The target was a DUF302 domain-containing protein from Thermococcus sp.

Target sequence: MQEFFSQMVEVERSGHGFEETVERIKEAAEKNGWKVTGVLDVRESLGINVCIVEICNSKYAGRALKKPETRWVAAMMPCRFAVAENPDGVYVYAMNMGLFAGAVEGELSEVFKGISEEDRKILSQALG

Starting minibinder sequence: PPDEDLSPEEREERRRKREREREFREWRIRTGEKLLEWVKEHGGDFSKVPEEWTEDERMMLQFVDMMRGGRSMERTLEIMLRKLRAQ

Backbone model:
């Protein structure tokens, strides 16, 4: 039983090709007010069919990092979508921010809930 | 979107996803209670984690330790359980 492991990372199948999936994620993020802060193309460095899209939204980051007591969460930022071309198709992996929201209280919990909703919305738009 | 707007395959996938989510919530409640009892007894000393604990149980304990911030693992588990039971 690896139920906790399998729930920490959300997995979605894309109906699009590898490069198109990456571009659609970037476009969906920007459409929803997120900045694409990085694209790490593992194909170029290692020949591995993975591309990581990093996104940030200063409204959520600002709320999460405003107080010193919660700045430790910066180690989990920015949000990342890993796009992989596997033998049976193109997949997207993301951390399940809903788990993180369930382990904290107050403003930080609301921020993580908001991020989780935004990440799922972005993927739904990109992959639909 | 309502189920009737989905294909048969999409409806089945949604149903299985909901079932897995429900099972995961129940597992987290049972495991969270086990972890809380253990933390109260051992103070979160990972060297005292029993060998028979599963990798999922160990991962959840590590997750609690990571997410506690400045709080105790006990308090973090109490928060998690309260939220899970309220769903």
């Amino acid at each position: 039983m690896q139920e906790f492991f399998s729930q920490m990372v959300e997995v979605e199948r894309s109906g699009h090709g590898f490069e198109e999936t990456v571009e659609r994620i970037k476009e969906a993020a920007e459409k929803n007010g997120w900045k694409v802060t990085g694209v790490l193309d593992v194909r170029e460095s290692l020949g591995i069919n993975v591309c990581i899209v990093e996104i940030c939204n200063s409204k959520y980051a600002g709320r999460a990092l405003k107080k010193p007591e919660t700045r430790w969460v910066a180690a989990m930022m920015p949000c990342r979508f890993a796009v992989a071309e596997n033998p049976d198709g193109v997949y997207v992996y993301a951390m399940n921010m809903g788990l993180f929201a369930g382990a904290v209280e107050g403003e930080l919990s609301e921020v993580f809930k908001g991020i989780s909703e935004e990440d799922r919305k972005i993927l739904s738009q990109a992959l639909g | 979107p309502p189920d009737e707007d989905l294909s048969p395959e999409e409806r089945e996938e949604r149903r299985r996803k909901r079932e897995r989510e429900r099972e995961f919530r129940e597992w987290r409640i049972r495991t969270g209670e086990k972890l809380l009892e253990w933390v109260k007894e051992h103070g979160g000393d990972f060297s005292k984690v029993p060998e028979e604990w599963t990798e999922d149980e160990r991962m959840m304990l590590q997750f609690v330790d990571m997410m506690r911030g400045g709080r105790s693992m006990e308090r973090t588990l109490e928060i998690m359980l309260r939220k899970l039971r309220a769903q």

All structures and binding effects described here were predicted by computation, and none was measured in a laboratory.

## Mutant 1: position 66

Predicted binding strength for the methionine 66 to phenylalanine mutant seemed level with that of the incumbent, the best design so far and here the starting binder. In the binder's second helix, Met66 had packed against target Met76 and Phe100. The ring reached only Met76, which neighbouring binder Met67 stopped touching. The site apparently tolerated another hydrophobic side chain, but the substitution was not kept.

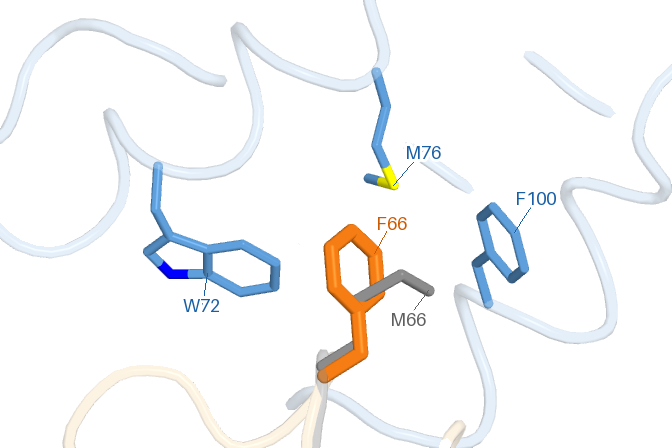
Methionine 66 (gray) to phenylalanine (orange), with target Trp72, Met76 and Phe100 (blue). These views use one predicted model apiece and draw its polar contacts as dashes; the text counts only contacts that most of the models share.

## Mutant 2: positions 23 and 67

The predicted outcome of glutamate 23 to aspartate together with methionine 67 to tyrosine was a large loss of binding. Glu23, in the first helix, had made no stable target contact, whereas Met67, in the second, had nestled against target Trp72, Met76, Phe100 and Ala103. The mutant could not be placed reliably on the target and was discarded. A rigid, hydroxyl-bearing ring may have fitted that nonpolar patch poorly, although neither substitution was isolated.

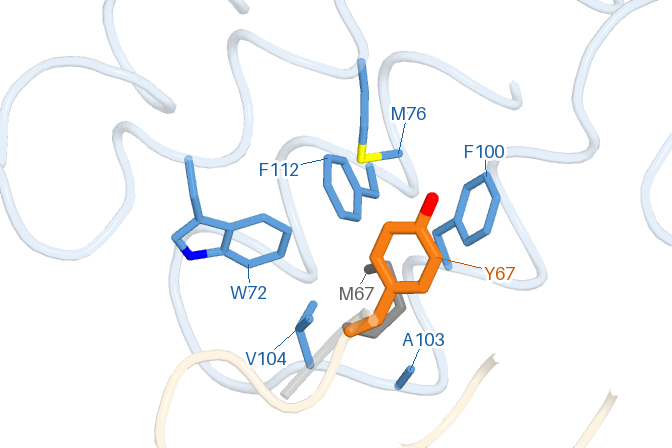
Methionine 67 to tyrosine, with target Trp72, Met76, Phe100 and Ala103.

## Mutant 3: position 28

The computed verdict on arginine 28 to asparagine was improved binding. Arg28, in the first helix, had lain against target Leu99. The shorter asparagine instead hydrogen-bonded to target Gln7, while binder Phe24 lost its own contact with Leu99. Pairing two neutral amides probably suited this spot better than holding a charged side chain beside a leucine. This mutant became the incumbent.

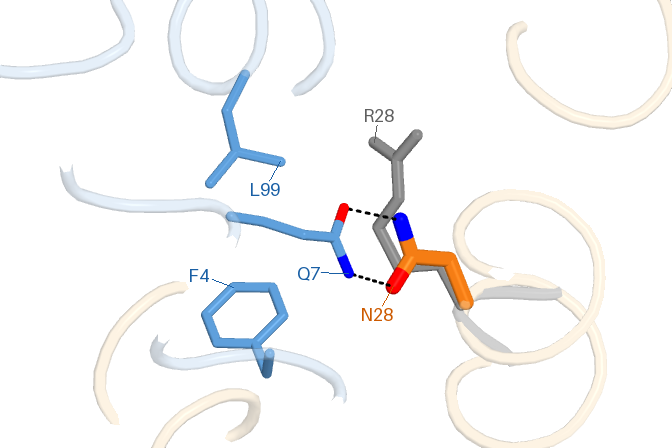
Arginine 28 to asparagine, with target Phe4, Gln7 and Leu99.

## Mutant 4: position 60

With methionine 60 to isoleucine, modelled binding worsened sharply. Met60, in the second helix, had packed on target Phe4, and the mutant yielded no dependable bound arrangement. Isoleucine is also hydrophobic, but it branches near the backbone and may have lacked the reach and flexibility to fit around that ring. Methionine was retained.

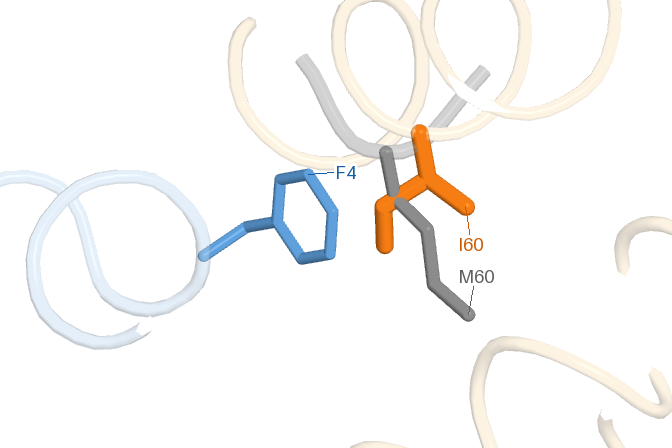
Methionine 60 to isoleucine, with target Phe4.

## Mutant 5: position 66

Judged against the incumbent, methionine 66 to proline conferred greatly diminished predicted binding. Met66 had rested on target Phe100, but the proline mutant had no convincing placement and was dropped. Proline lacks the amide hydrogen needed for helical hydrogen bonding. Since phenylalanine had been tolerated here, distortion of the second helix was a likelier cause than the loss of methionine itself.

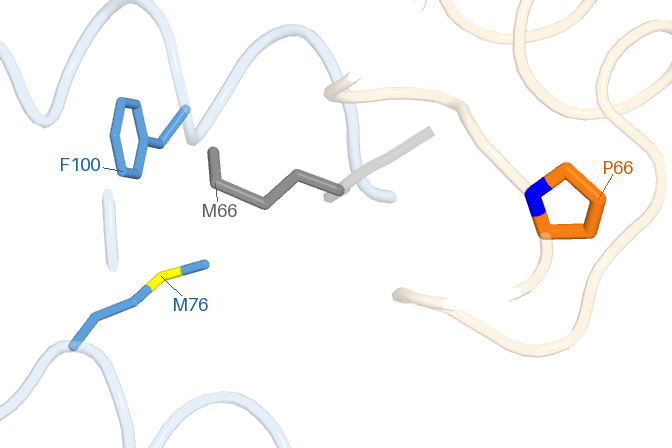
Methionine 66 to proline, laid onto the earlier design's pose, with target Met76 and Phe100.

## Mutant 6: position 56

Within the binder, aspartate 56 to glutamate did not appreciably alter predicted affinity. From the second helix, Asp56 had hydrogen-bonded to the backbone of target Met1, Gln2, Phe4 and Phe5, despite the nearby negative charge of target Glu3. Glutamate kept the bonds to Phe4 and Phe5 and still packed on Glu3 and Phe4, suggesting that these contacts mattered more than those at the very tip of the chain. Aspartate stayed.

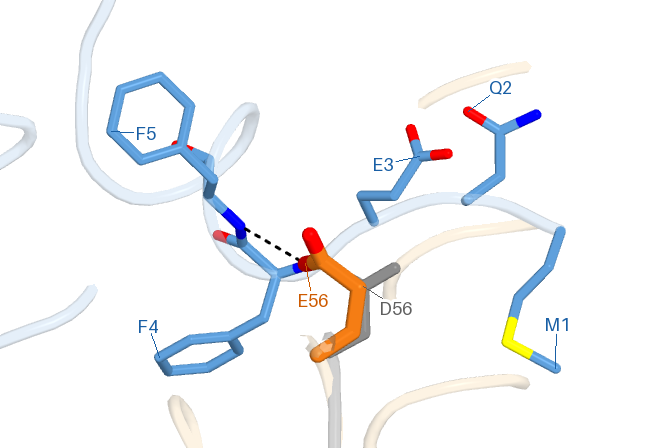
Aspartate 56 to glutamate, with target Met1 through Phe5.

## Mutant 7: position 20

Computed binding strength for the arginine 20 to lysine mutant appeared to match the incumbent's. Neither side chain at this first-helix position engaged the target consistently, and the positive charge was conserved, so little effect was to be expected. The incumbent stood.

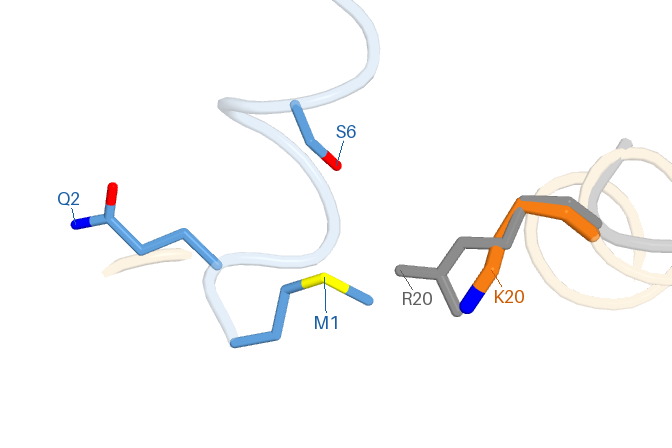
Arginine 20 to lysine, with target Met1, Gln2 and Ser6.

## Mutant 8: positions 55 and 82

The modelled outcome of glutamate 55 to valine combined with arginine 82 to histidine was a loss of binding. Glu55, in the second helix, had touched target Met1, and Arg82, in the third, had formed a salt bridge with target Glu105. Neither replacement held a target contact. Histidine, shorter and mostly uncharged, was probably a poor partner for the glutamate, but valine may have contributed as well. Both substitutions were set aside.

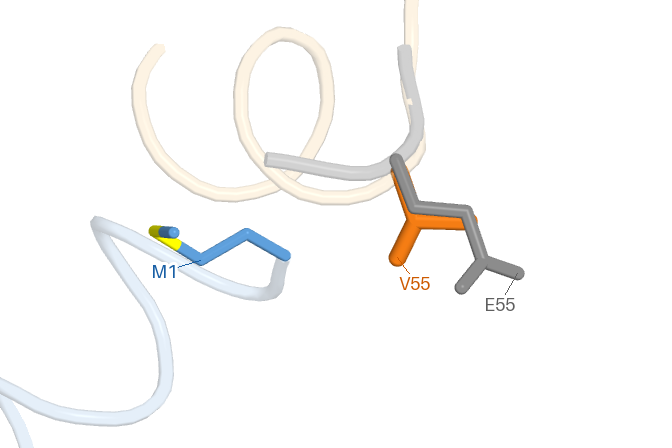
Glutamate 55 to valine, with target Met1.

## Mutant 9: position 24

The verdict on phenylalanine 24 to tyrosine was improved predicted binding. In the first helix, Phe24 had packed on target Glu3 and Gln7, and tyrosine shifted to Ser6 and Gln7. A hydroxyl-bearing ring plausibly suited these polar neighbours better, although no hydrogen bond from it was seen. The new incumbent carried Tyr24 and Asn28.

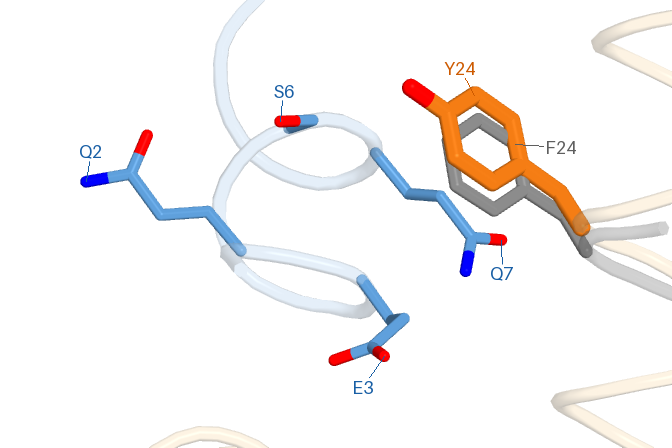
Phenylalanine 24 to tyrosine, with target Gln2, Glu3, Ser6 and Gln7.

## Mutant 10: position 38

With tryptophan 38 to phenylalanine, computed binding held. This first-helix position lay away from the target, and neither ring made a lasting contact with it. The smaller aromatic residue offered no evident advantage and was not carried forward.

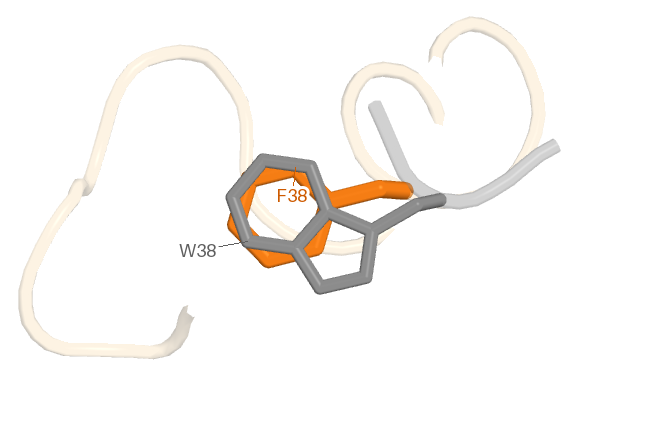
Tryptophan 38 to phenylalanine, with no target residue close enough to be drawn.

## Mutant 11: position 20

Relative to the incumbent, arginine 20 to isoleucine conferred no real change in predicted binding. Like arginine and lysine, isoleucine formed no persistent target contact, although binder Tyr24 now also touched target Met1 and Glu3. Positive charge thus seemed unnecessary here. Arginine remained in place.

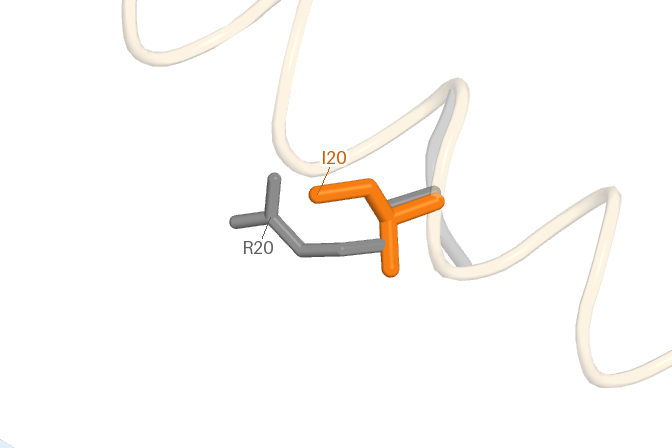
Arginine 20 to isoleucine, with no target residue near enough to be shown.

## Mutant 12: position 67

Methionine 67 to phenylalanine greatly decreased the binder's predicted affinity. Met67 had packed on target Trp72, Phe100 and Ala103. The ring kept Trp72 and Phe100 and exchanged Ala103 for Met76, a difference that did not by itself explain so large a loss. Taken with the earlier tyrosine mutant, the result suggested that a bulky, rigid ring fitted badly here even without a hydroxyl. The mutant was rejected.

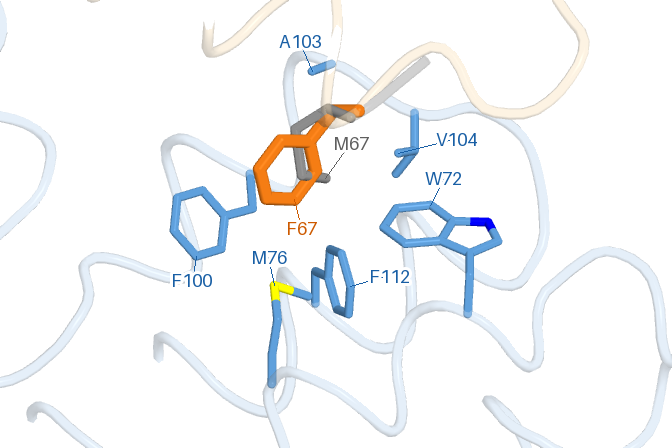
Methionine 67 to phenylalanine, with target Trp72, Met76, Phe100 and Ala103.

## Mutant 13: position 67

Modelled binding strength for the methionine 67 to alanine mutant seemed level with the incumbent's. Alanine touched only target Phe100, giving up Trp72 and Ala103, while binder Tyr24 gained a contact with target Glu3. Position 67 therefore appeared to tolerate unfilled space much better than aromatic bulk. With no gain from the substitution, methionine was kept.

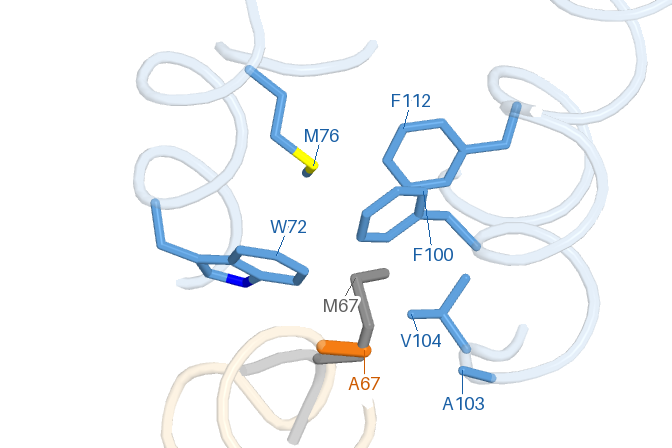
Methionine 67 to alanine, with target Trp72, Met76, Phe100 and Ala103.

## Mutant 14: positions 56 and 82

The predicted outcome of aspartate 56 to asparagine with arginine 82 to glutamine was a loss of binding. In the incumbent, Asp56 had hydrogen-bonded to the backbone of target Glu3, Phe4 and Phe5. Asparagine removed the like-charge pairing with Glu3 but preserved only the bond to Phe4. Arg82 had merely grazed target Glu105 in this model, and glutamine made no stable contact. A carboxylate, from aspartate or glutamate, may have gripped the backbone better than an amide, but losing the charge at position 82 could also have mattered. Neither substitution was adopted.

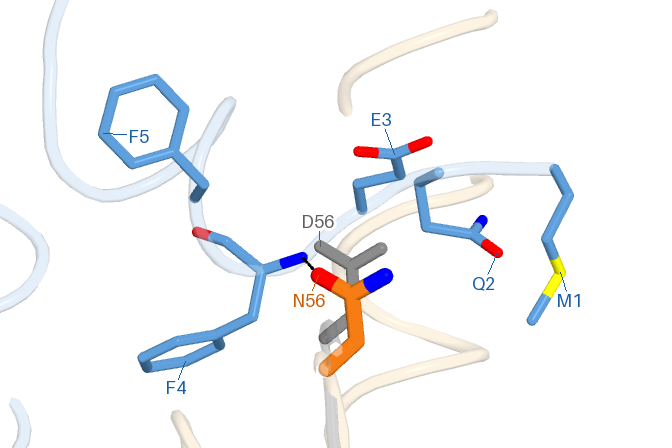
Aspartate 56 to asparagine, with target Met1 through Phe5.

## Mutant 15: positions 7 and 71

The computed verdict on serine 7 to threonine plus arginine 71 to glycine was improved binding. Binder position 7, in the opening loop, had no regular target contact before or after. Arg71, in the loop between the second and third helices, had hydrogen-bonded to the backbone of target Ala103. Glycine gave up that bond, while binder Ile79 gained packing on target Val104. A more flexible loop may have let the third helix settle against the target, although the two substitutions were not tested separately. Both passed into the new incumbent.

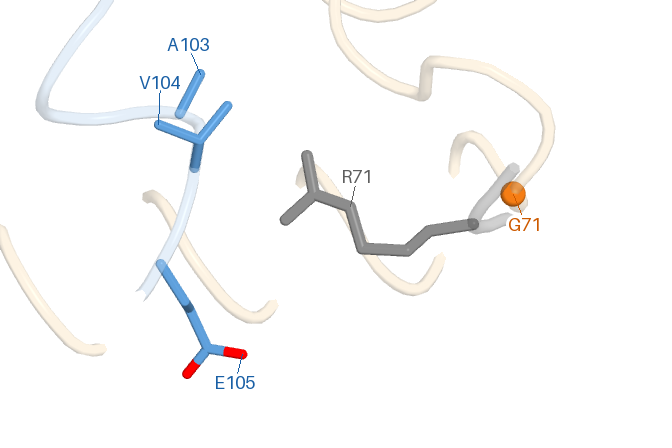
Arginine 71 to glycine, with target Ala103, Val104 and Glu105.

## Mutant 16: positions 24 and 69

With tyrosine 24 to phenylalanine and glycine 69 to tyrosine, predicted binding worsened severely. Position 24 returned from target Ser6 and Gln7 to Glu3 and Gln7, undoing an earlier favorable substitution. Gly69, in the loop after the second helix, had only brushed target Trp72, whereas tyrosine lay against target Val104 and Glu105. Despite these new contacts, replacing glycine may have strained the loop, but its share of the loss could not be separated from the reversion. The incumbent was retained.

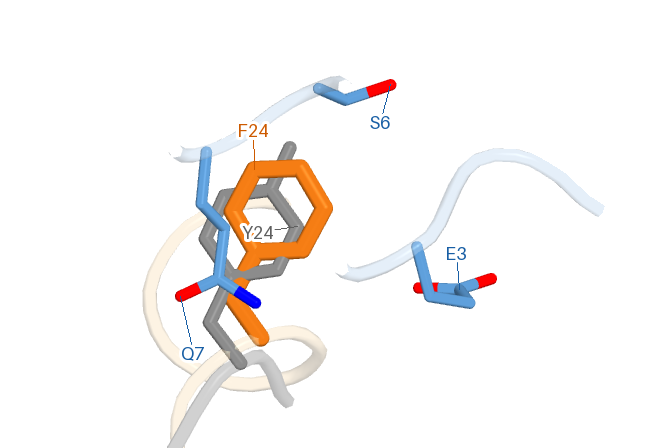
Tyrosine 24 to phenylalanine, with target Glu3, Ser6 and Gln7.

## The resulting design and the target's preferences

The best design overall was mutant 15, which carried serine 7 to threonine, phenylalanine 24 to tyrosine, arginine 28 to asparagine and arginine 71 to glycine. Its interface was modelled with confidence, and its predicted binding was far better than that of the starting binder.

Final sequence: PPDEDLTPEEREERRRKREREREYREWNIRTGEKLLEWVKEHGGDFSKVPEEWTEDERMMLQFVDMMRGGGSMERTLEIMLRKLRAQ

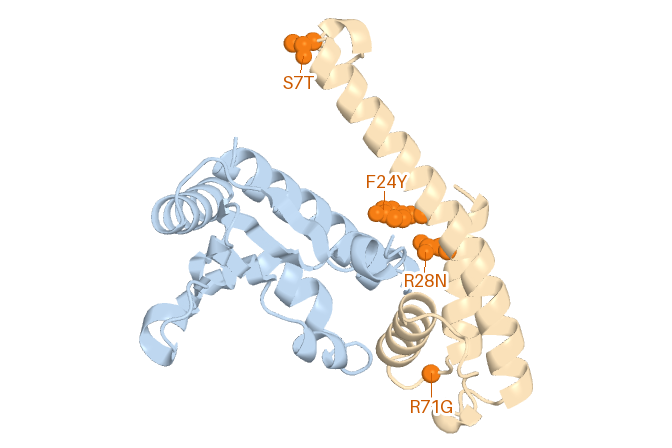
The final complex, with the target in pale blue, the binder in pale orange and the side chains that differ from the start as orange spheres.

The predictions favored a hydrophobic centre with polar edges. Binder Trp27, Met59, Met60 and Phe63 covered target Phe4 and Phe5, while Phe63, Met66, Met67 and Met80 covered the patch formed by target Trp72, Met76, Leu99, Phe100 and Ala103. Position 60 preferred flexible methionine to isoleucine, position 66 accepted methionine or phenylalanine, and position 67 accepted methionine or alanine.

Along the target's N-terminal segment, the models favored a carboxylate at binder position 56 to bond with the backbone, tyrosine at 24 beside Ser6 and Gln7, and asparagine at 28 to pair with Gln7. At the other edge, binder Arg75 and Arg82 formed salt bridges with target Glu105, Ile79 packed on Val104, and Lys83 bonded to Ser109 and the backbone of Ala101 and Val104. Of these, only Arg82 was varied, and always alongside another substitution. Glycine at 71 was favored in combination with Thr7, while the substitutions at 20 and 38 made little difference.

The predictions argued against aromatic rings at 67, isoleucine at 60 and proline at 66 and, less certainly, against removing the charges at 56 and 82 or placing a bulky residue at 69.